# Replacements in an antibody Fv against a Streptomyces helix-turn-helix protein

Target, a helix-turn-helix protein from Streptomyces: MPDTPELWTRDEVADYLGIAPGSVRKQMSRWGIHRHDTIRHPDSGRALARYPVDQIRERQAARPGSGARTDLA

Starting Fv, with VH and VL each numbered sequentially: VH: EVQLVQSGAEVKKPGASVKVSCKASGYNITDSSMHWVRQAPGQGLEWIGGILNYSRSTYYRRKFQGRVTMTADTSTSTVYMELSSLRSEDTAVYYCAREDDGSSPRGNSLKYWGQGTLVTVSS VL: DVQVTQSPSSLSASVGDRVTITCRSSQSLLSDDGKNLLSWYLHKPGKAPQLLIYDASNRESGVPDRFSGSGSGTDFTLTISSLQPEDFATYYCLQLVQDPLTFGQGTKVEIK

Predicted starting complex, target first:
Amino acid sequence: MPDTPELWTRDEVADYLGIAPGSVRKQMSRWGIHRHDTIRHPDSGRALARYPVDQIRERQAARPGSGARTDLA
Amino acid sequence: EVQLVQSGAEVKKPGASVKVSCKASGYNITDSSMHWVRQAPGQGLEWIGGILNYSRSTYYRRKFQGRVTMTADTSTSTVYMELSSLRSEDTAVYYCAREDDGSSPRGNSLKYWGQGTLVTVSS
Amino acid sequence: DVQVTQSPSSLSASVGDRVTITCRSSQSLLSDDGKNLLSWYLHKPGKAPQLLIYDASNRESGVPDRFSGSGSGTDFTLTISSLQPEDFATYYCLQLVQDPLTFGQGTKVEIK
């Protein structure tokens, strides 16, 4: 029973939002969503940023056309 | 205040094992990775390995694979490093260090260090 | 593995000198969150290492402003603008982008 909020890595956020992984940091900044923590990938030891899922879902649900992703390049 | 307090100095013979403890206070040890670093006489700092936050997976520098084990006991807030098959070149000061995972707005660093534990391996 | 190479291995300097130490990595140290995960430490015999600089360029709380870090990607520099008596020590860079974490070999700053 974890005490930690539900969190997504950059790649998981990108997949959910339908945007490029390299765009995630900027999108989180636009929404005022801060990195919650950094973990290390258990296989590679690479540092991975994680973001709070509840805040991401809340922001996404407030957008017009939920369920369809429109990228702004 | 985050504090890391290590067990006391050890004198060991070649072939023995040593287990160094690092008792943490001021945070939940599952929230951050803990790393072990040593310095042998006349040498630089050498990373040995770490126990990762949340997953509790361990990662060891290749030269220590098979001789080192790192564990954590969340009930006592203590992390351990055990080094086996000791040799004279394992004589060093051993440090635990908590990785600051940068939850606000900073990235990762080793800010908090234990006081060090001298391990002497001699016949 | 990510290698880091530190230069010089030692130097002699006087109080008041500007000192520059470099650290070069075999791979980019830029994290997926846009931070250069390189930190600088001061180490004196008998004491634990002390964090000076995190994220390549950010001074840790309580560290004097004569210490500064710069660089990005693979090339990084620690500068001490005016060396003080307490600054004679060994300095290390450390990459934290990927395990195994790797220190540079150290730079011993000695009194001339």
């Amino acid at each position: 029973m974890p005490d930690t909020p539900e969190l997504w890595t950059r790649d998981e956020v990108a997949d959910y939002l339908g945007i490029a992984p390299g765009s995630v940091r900027k999108q989180m900044s636009r929404w005022g969503i801060h990195r919650h923590d950094t973990i290390r990938h258990p296989d590679s030891g690479r540092a991975l940023a994680r973001y709070p899922v509840d805040q991401i879902r809340e922001r996404q649900a407030a957008r017009p056309g939920s369920g369809a992703r429109t990228d702004l390049a | 205040e985050v504090q890391l307090v290590q067990s006391g100095a050890e004198v060991k013979k070649p072939g023995a094992s040593v287990k160094v403890s690092c008792k943490a206070s001021g945070y939940n040890i599952t929230d951050s990775s803990m790393h072990w670093v040593r310095q042998a006489p006349g040498q630089g700092l050498e990373w040995i390995g770490g126990i990762l936050n949340y997953s509790r997976s361990t990662y060891y520098r290749r030269k220590f694979q098979g001789r080192v084990t790192m564990t954590a006991d969340t009930s006592t807030s203590t992390v351990y490093m055990e080094l086996s098959s000791l040799r004279s070149e394992d004589t060093a000061v051993y440090y635990c260090a908590r990785e600051d995972d940068g939850s606000s707005p900073r990235g990762n660093s080793l800010k908090y260090w234990g006081q060090g534990t001298l391990v002497t391996v001699s016949s | 593995d990510v290698q880091v190479t530190q230069s010089p291995s030692s130097l002699s300097a006087s109080v008041g000198d500007r000192v520059t130490i470099t650290c070069r990595s075999s791979q980019s140290l830029l994290s997926d969150d846009g931070k250069n995960l390189l930190s600088w430490y001061l180490h004196k015999p008998g004491k634990a290492p002390q964090l000076l600089i995190y994220d390549a360029s950010n001074r840790e709380s309580g560290v004097p402003d004569r210490f500064s870090g710069s660089g990005s990607g693979t090339d990084f520099t620690l500068t001490i603008s005016s060396l003080q008596p307490e600054d004679f020590a060994t300095y290390y860079c450390l990459q934290l982008v990927q395990d195994p974490l790797t220190f540079g070999q150290g730079t011993k700053v000695e009194i001339k």

All structures and binding effects described here are predicted by computation rather than measured in a laboratory.

## VH Asn53→Asp and VH Gly102→Asp

VH Asn53, in CDR-H2, has no stable target contact, while the backbone of VH Gly102, in CDR-H3, hydrogen-bonds to target Arg35. With both replacements, predicted binding drops, and the starting Fv remains the working design. The mutant cannot be placed reliably on the target, so contacts do not explain the loss.

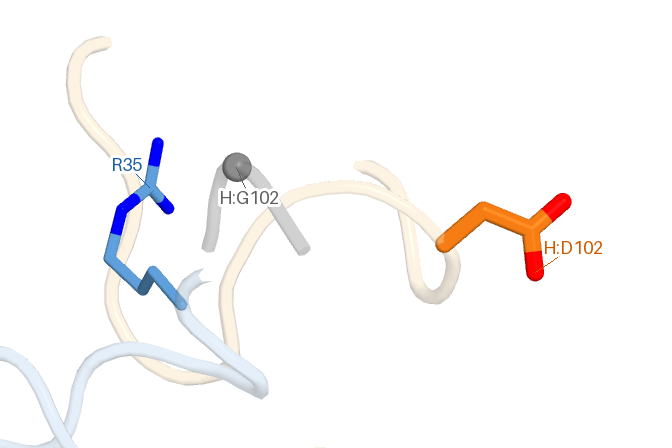
VH Gly102→Asp near target Arg35, with the mutant overlaid on the earlier pose (old side chain gray, new one orange, target residues blue). Only one of the repeated predictions is pictured each time, with dashes for its possible hydrogen bonds; only those that persist from model to model count as bonds in the text.

## VH Asn108→Leu and VL Asp33→Gly

VH Asn108, in CDR-H3, rests against target Thr38. VL Asp33, in CDR-L1, contacts target Ala49, forms a salt bridge with Arg35 and hydrogen-bonds to Tyr51. The pair improves predicted affinity and is carried forward.

VH Leu108 still meets target Thr38, whose methyl group may suit a nonpolar neighbour, whereas VL Gly33 only grazes the target. VH Gly102 gains a backbone hydrogen bond with target Thr38, and VH Ser104 settles against target Arg35. Neither replacement can be credited alone.

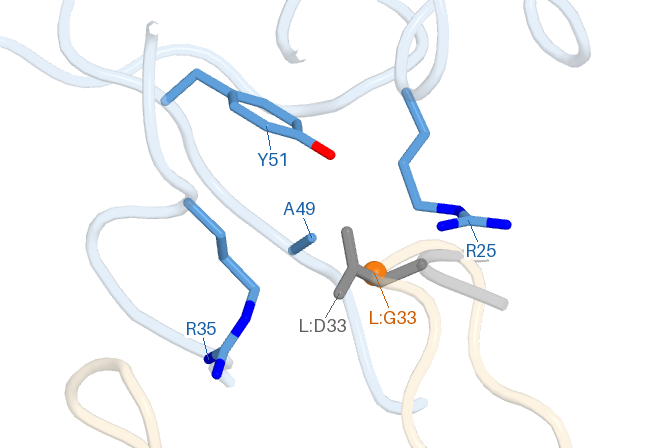
VL Asp33→Gly with target Arg25, Arg35, Ala49 and Tyr51.

## VH Asp101→Ser

In the working design, VH Asp101 of CDR-H3 only brushes target Asp37 and Thr38. The serine mutant is predicted to bind more strongly and is kept. VH Ser101 makes little contact itself, though VH Leu52 now reaches target Pro42. Removing a negative charge near target Asp37 may relieve repulsion.

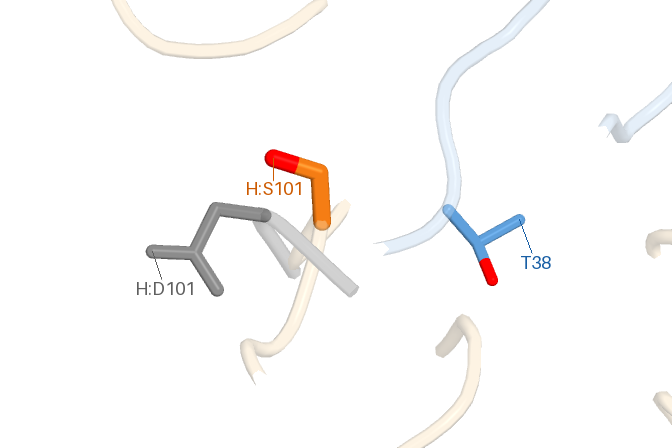
VH Asp101→Ser beside target Thr38.

## VL Asp32→Ser

VL Asp32, in CDR-L1, lies against target Arg10 and Leu48 and hydrogen-bonds to the Ala49 backbone. Modelled with the target, the mutant appears a much weaker binder and is set aside. No dependable pose shows why, but serine may be too short for that bond, and it lacks a charge to complement the arginine.

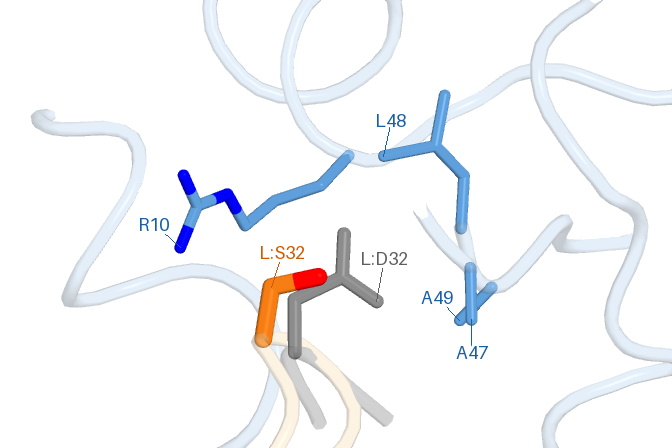
VL Asp32→Ser overlaid on the earlier pose, with target Arg10, Ala47, Leu48 and Ala49.

## VH Leu52→Ile and VL Asp99→Leu

VH Leu52, in CDR-H2, contacts target Arg40 and Pro42. VL Asp99, in CDR-L3, forms a salt bridge with target Arg40 and a backbone hydrogen bond with Gly45. Given these replacements, computed binding rises, and both enter the working design.

Both new side chains lie against target Arg40, and VL Leu99 also touches target Gly45. Nonpolar contact along the arginine may offset the lost salt bridge, although the separate contributions are unknown.

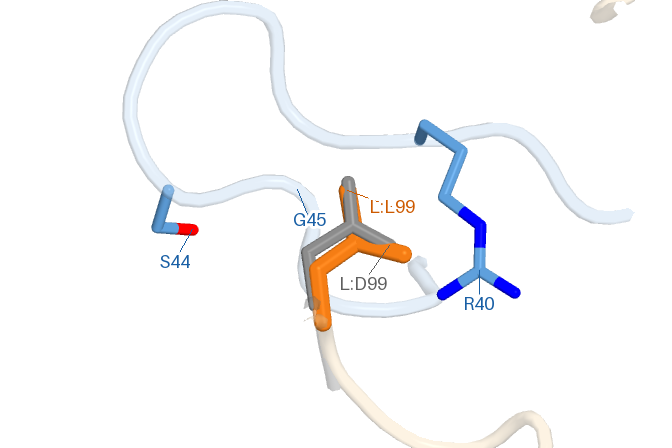
VL Asp99→Leu with target Arg40, Ser44 and Gly45.

## VH Leu108→Asp and VL Leu96→His

VH Leu108 sits against target Thr38, and the backbone of VL Leu96, in CDR-L3, hydrogen-bonds to target Arg40. The pair greatly weakens predicted affinity and is not kept.

VH Asp108 exchanges the threonine contact for a salt bridge with target Arg40, while VL His96 preserves the backbone bond. Removing water from these polar groups may cost more than the bridge returns.

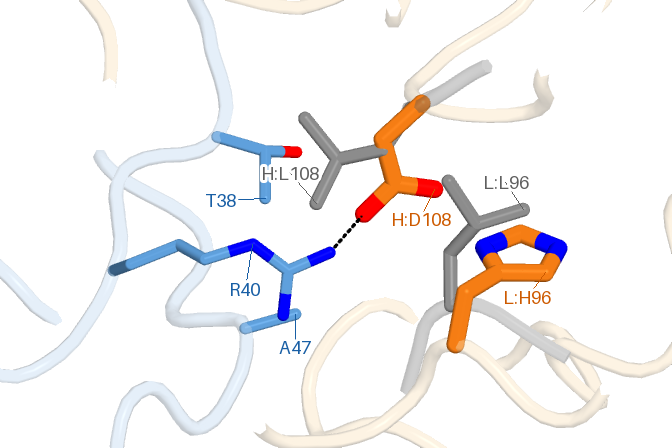
VH Leu108→Asp and VL Leu96→His with target Thr38, Arg40 and Ala47.

## VH Gly102→Ile and VL Gly34→Glu

The VH Gly102 backbone hydrogen-bonds to target Arg35 and Thr38, while VL Gly34, in CDR-L1, skims target Arg25. The mutant is expected to bind far less strongly and is dropped.

VL Glu34 gains a salt bridge with target Arg35, but VH Ile102 holds no lasting contact. A branched side chain may prevent the close approach that glycine allows, though either replacement could be responsible.

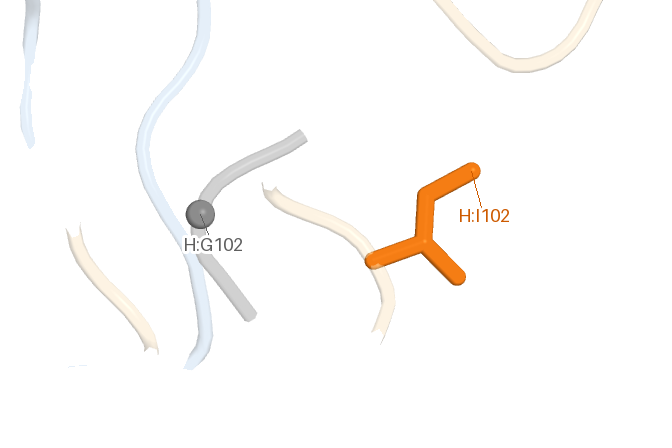
VH Gly102→Ile, with the previous binder overlaid on the new pose and no target residue near enough to draw.

## VH Arg106→Asp

VH Arg106, in CDR-H3, hydrogen-bonds through its backbone to target Arg35. In the modelled complex, the mutant seems a far weaker binder, so arginine stays.

VH Asp106 adds a salt bridge with target Arg35 and a backbone bond to Thr38, which do not explain the decline. The cost may lie elsewhere, since VH Gly102 loses its bond to target Arg35 and VH Tyr59 loses contacts with target His41 and Asp43.

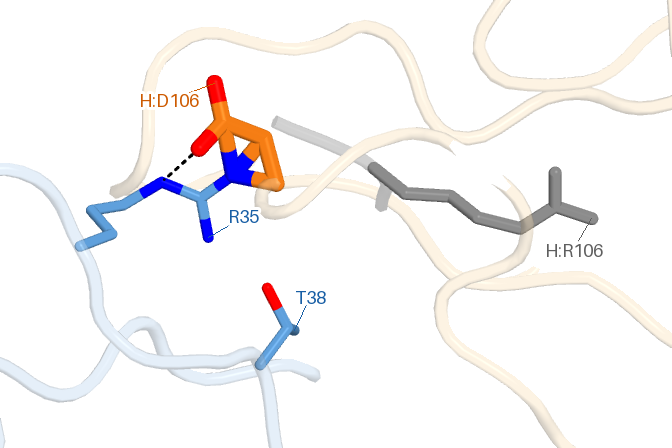
VH Arg106→Asp with target Arg35 and Thr38, the previous binder overlaid on the new pose.

## VL Leu96→Ile and VL Leu101→His

In CDR-L3, VL Leu96 bonds through its backbone to target Arg40, which VL Leu101 touches only lightly. Predicted binding falls with these replacements, and both leucines stay. The new residues make much the same contacts, leaving the result largely unexplained, although VH Tyr59 loses its bond to the target His41 backbone.

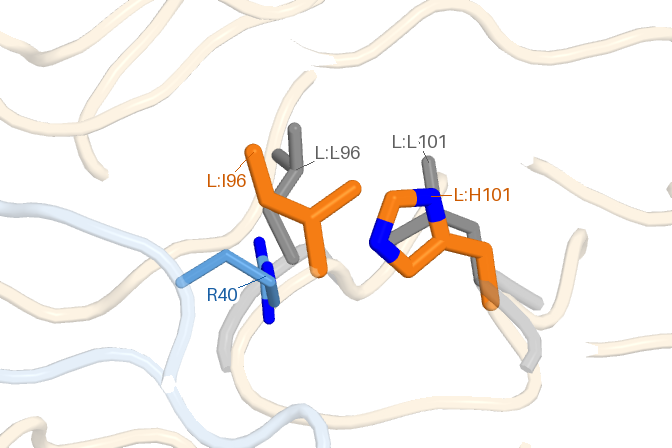
VL Leu96→Ile and VL Leu101→His near target Arg40.

## VH Glu99→Trp

VH Glu99, in CDR-H3, forms a salt bridge with target Arg40. The replacement sharply weakens computed affinity and is discarded. The Fv adopts a different pose, with VH Trp99 against target Gly18, Ile19 and Ala20. Losing the charge pair and adding a bulky ring probably destabilizes the original arrangement.

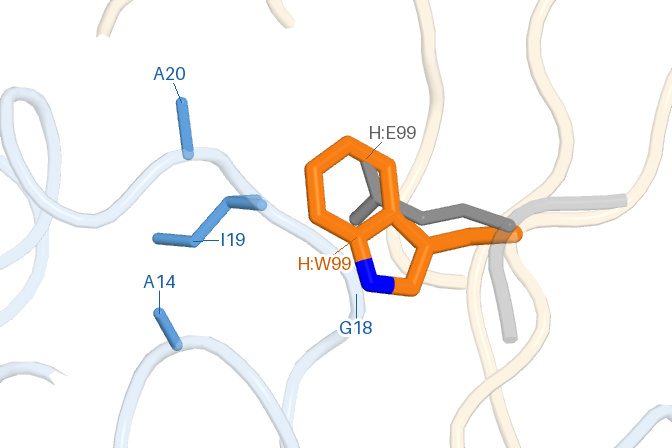
VH Glu99→Trp with target Ala14, Gly18, Ile19 and Ala20, the previous binder overlaid on the new pose.

## VL Asp32→Phe and VL Gln98→Asp

VL Asp32 contacts target Arg10, Leu48 and Ala49, bonding to the backbone of the last. VL Gln98, in CDR-L3, grazes target Arg40, Gly45 and Arg46. The mutant is predicted to bind much less strongly and is not retained.

VL Asp98 gains a salt bridge with target Arg46, but VL Phe32 touches only target Arg10. Its ring cannot make the hydrogen bond, a plausible cause given that serine here also fares poorly.

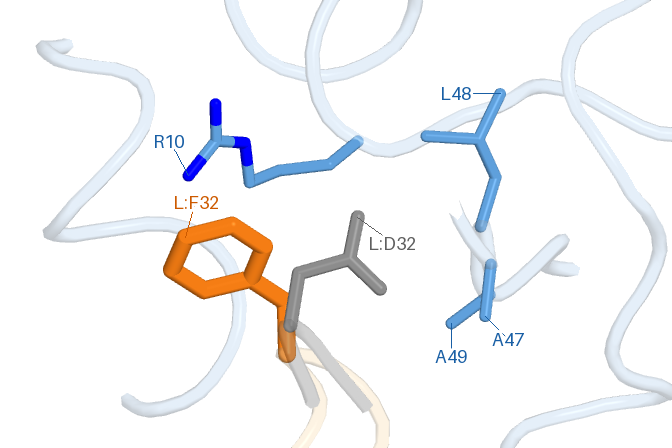
VL Asp32→Phe with target Arg10, Ala47, Leu48 and Ala49.

## VL Gly33→Asp

VL Gly33 makes only glancing contact with target Arg25, Arg35, Ala49 and Tyr51. Modelled in complex, the aspartate mutant appears a stronger binder and becomes the working design.

Restored VL Asp33 fits against target Arg25, Arg35 and Ala49, with a salt bridge to Arg35 and a hydrogen bond to Tyr51. A carboxylate likely suits this basic patch, suggesting that the earlier gain with glycine came despite its removal.

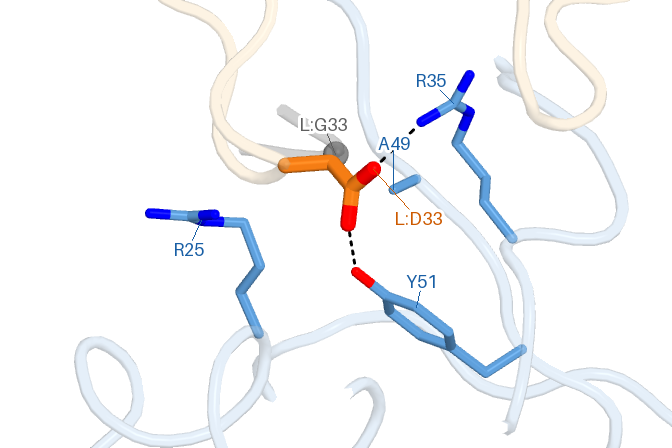
VL Gly33→Asp with target Arg25, Arg35, Ala49 and Tyr51.

## VL Leu96→Trp and VL Gln98→Glu

VL Leu96 makes its backbone bond to target Arg40, and VL Gln98 now rests on target Arg46 and hydrogen-bonds to it. With both replaced, predicted binding drops, and the working design is unchanged.

VL Trp96 keeps the backbone bond and VL Glu98 forms a salt bridge with target Arg46. However, VH Ile52 and VH Tyr59 lose contacts along target Arg40 to Pro42, perhaps through crowding by the larger ring.

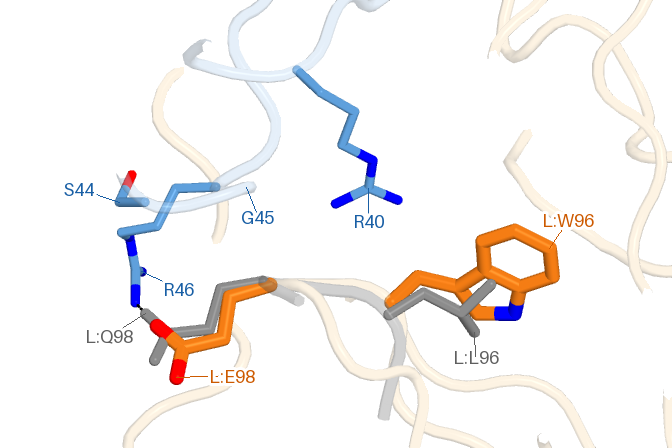
VL Gln98→Glu and VL Leu96→Trp with target Arg40, Ser44, Gly45 and Arg46.

## VH Ser101→Glu and VL Gln98→Trp

VH Ser101 pairs backbone to backbone with target Thr38, while VL Gln98 hydrogen-bonds to target Arg46. The combination greatly lowers expected affinity and is left behind.

VH Glu101 forms a salt bridge with target Arg35 and bonds to Thr38, and VL Trp98 covers target Ser44 and Arg46. VH Gly102 and VH Ser103 lose their hydrogen bonds to the target, so disturbance of CDR-H3 may outweigh the gains.

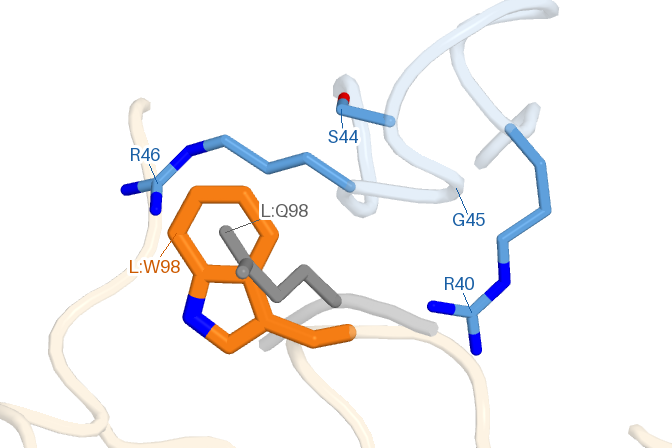
VL Gln98→Trp with target Arg40, Ser44, Gly45 and Arg46.

## VH Ser57→Thr and VL Val97→Ile

VH Ser57, in CDR-H2, has no persistent target contact, and VL Val97, in CDR-L3, shares a backbone hydrogen bond with target Ala47. The mutant is predicted to bind about as strongly and is not adopted.

VH Thr57 likewise makes no stable contact. VL Ile97 keeps the backbone bond and touches target Arg46, possibly balancing contacts that VH Tyr59 loses with target His41 and Pro42.

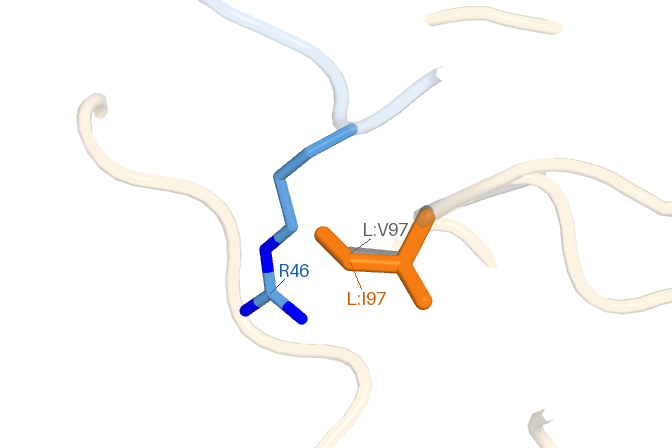
VL Val97→Ile beside target Arg46.

## VH Leu52→Ile, VH Asp101→Ser, VH Asn108→Leu and VL Asp99→Leu together

The best design carries these four replacements. Its interface is modelled with confidence, and it is predicted to bind far more strongly than the starting Fv.

Final sequence: VH: EVQLVQSGAEVKKPGASVKVSCKASGYNITDSSMHWVRQAPGQGLEWIGGIINYSRSTYYRRKFQGRVTMTADTSTSTVYMELSSLRSEDTAVYYCAREDSGSSPRGLSLKYWGQGTLVTVSS VL: DVQVTQSPSSLSASVGDRVTITCRSSQSLLSDDGKNLLSWYLHKPGKAPQLLIYDASNRESGVPDRFSGSGSGTDFTLTISSLQPEDFATYYCLQLVQLPLTFGQGTKVEIK

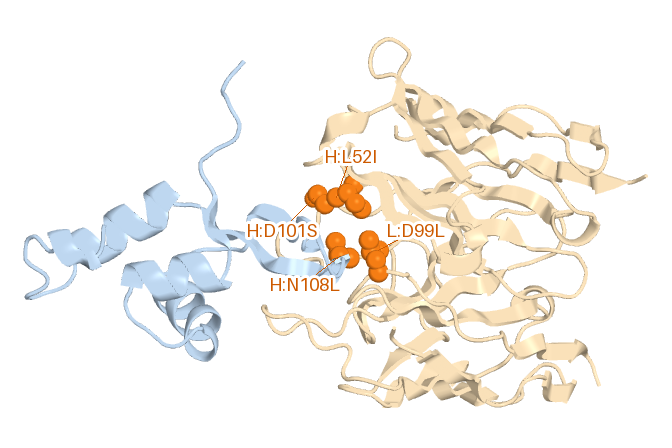
The final complex, with the target pale blue, the binder pale orange and side chains that differ from the start as orange spheres.

## What the target wants from a binder

The predictions favor acidic side chains at specific sites: VH Glu99 against target Arg40, VL Asp32 by target Arg10 and the Ala49 backbone, and VL Asp33 against target Arg35 and Tyr51. Where CDR-H3 follows target Arg35 to Thr38, they favor small, neutral VH Ser101 and VH Gly102, with VH Arg106 retained. Aliphatic VH Ile52, VL Leu99 and VH Leu108 appear to suit target Arg40 and Thr38, and VL Leu96 and VL Gln98 are best left in place, although none of these positions is tested alone.

The changes to avoid are replacing those three acids, enlarging VH Gly102, and adding further acids merely because the site is rich in arginine. Mutants with new salt bridges from VH 101, 106 or 108, or from VL 34 or 98, are all predicted to bind less well, though most carry a second replacement. Preserving the existing hydrogen bonds and close fit appears to matter more than adding a charge pair.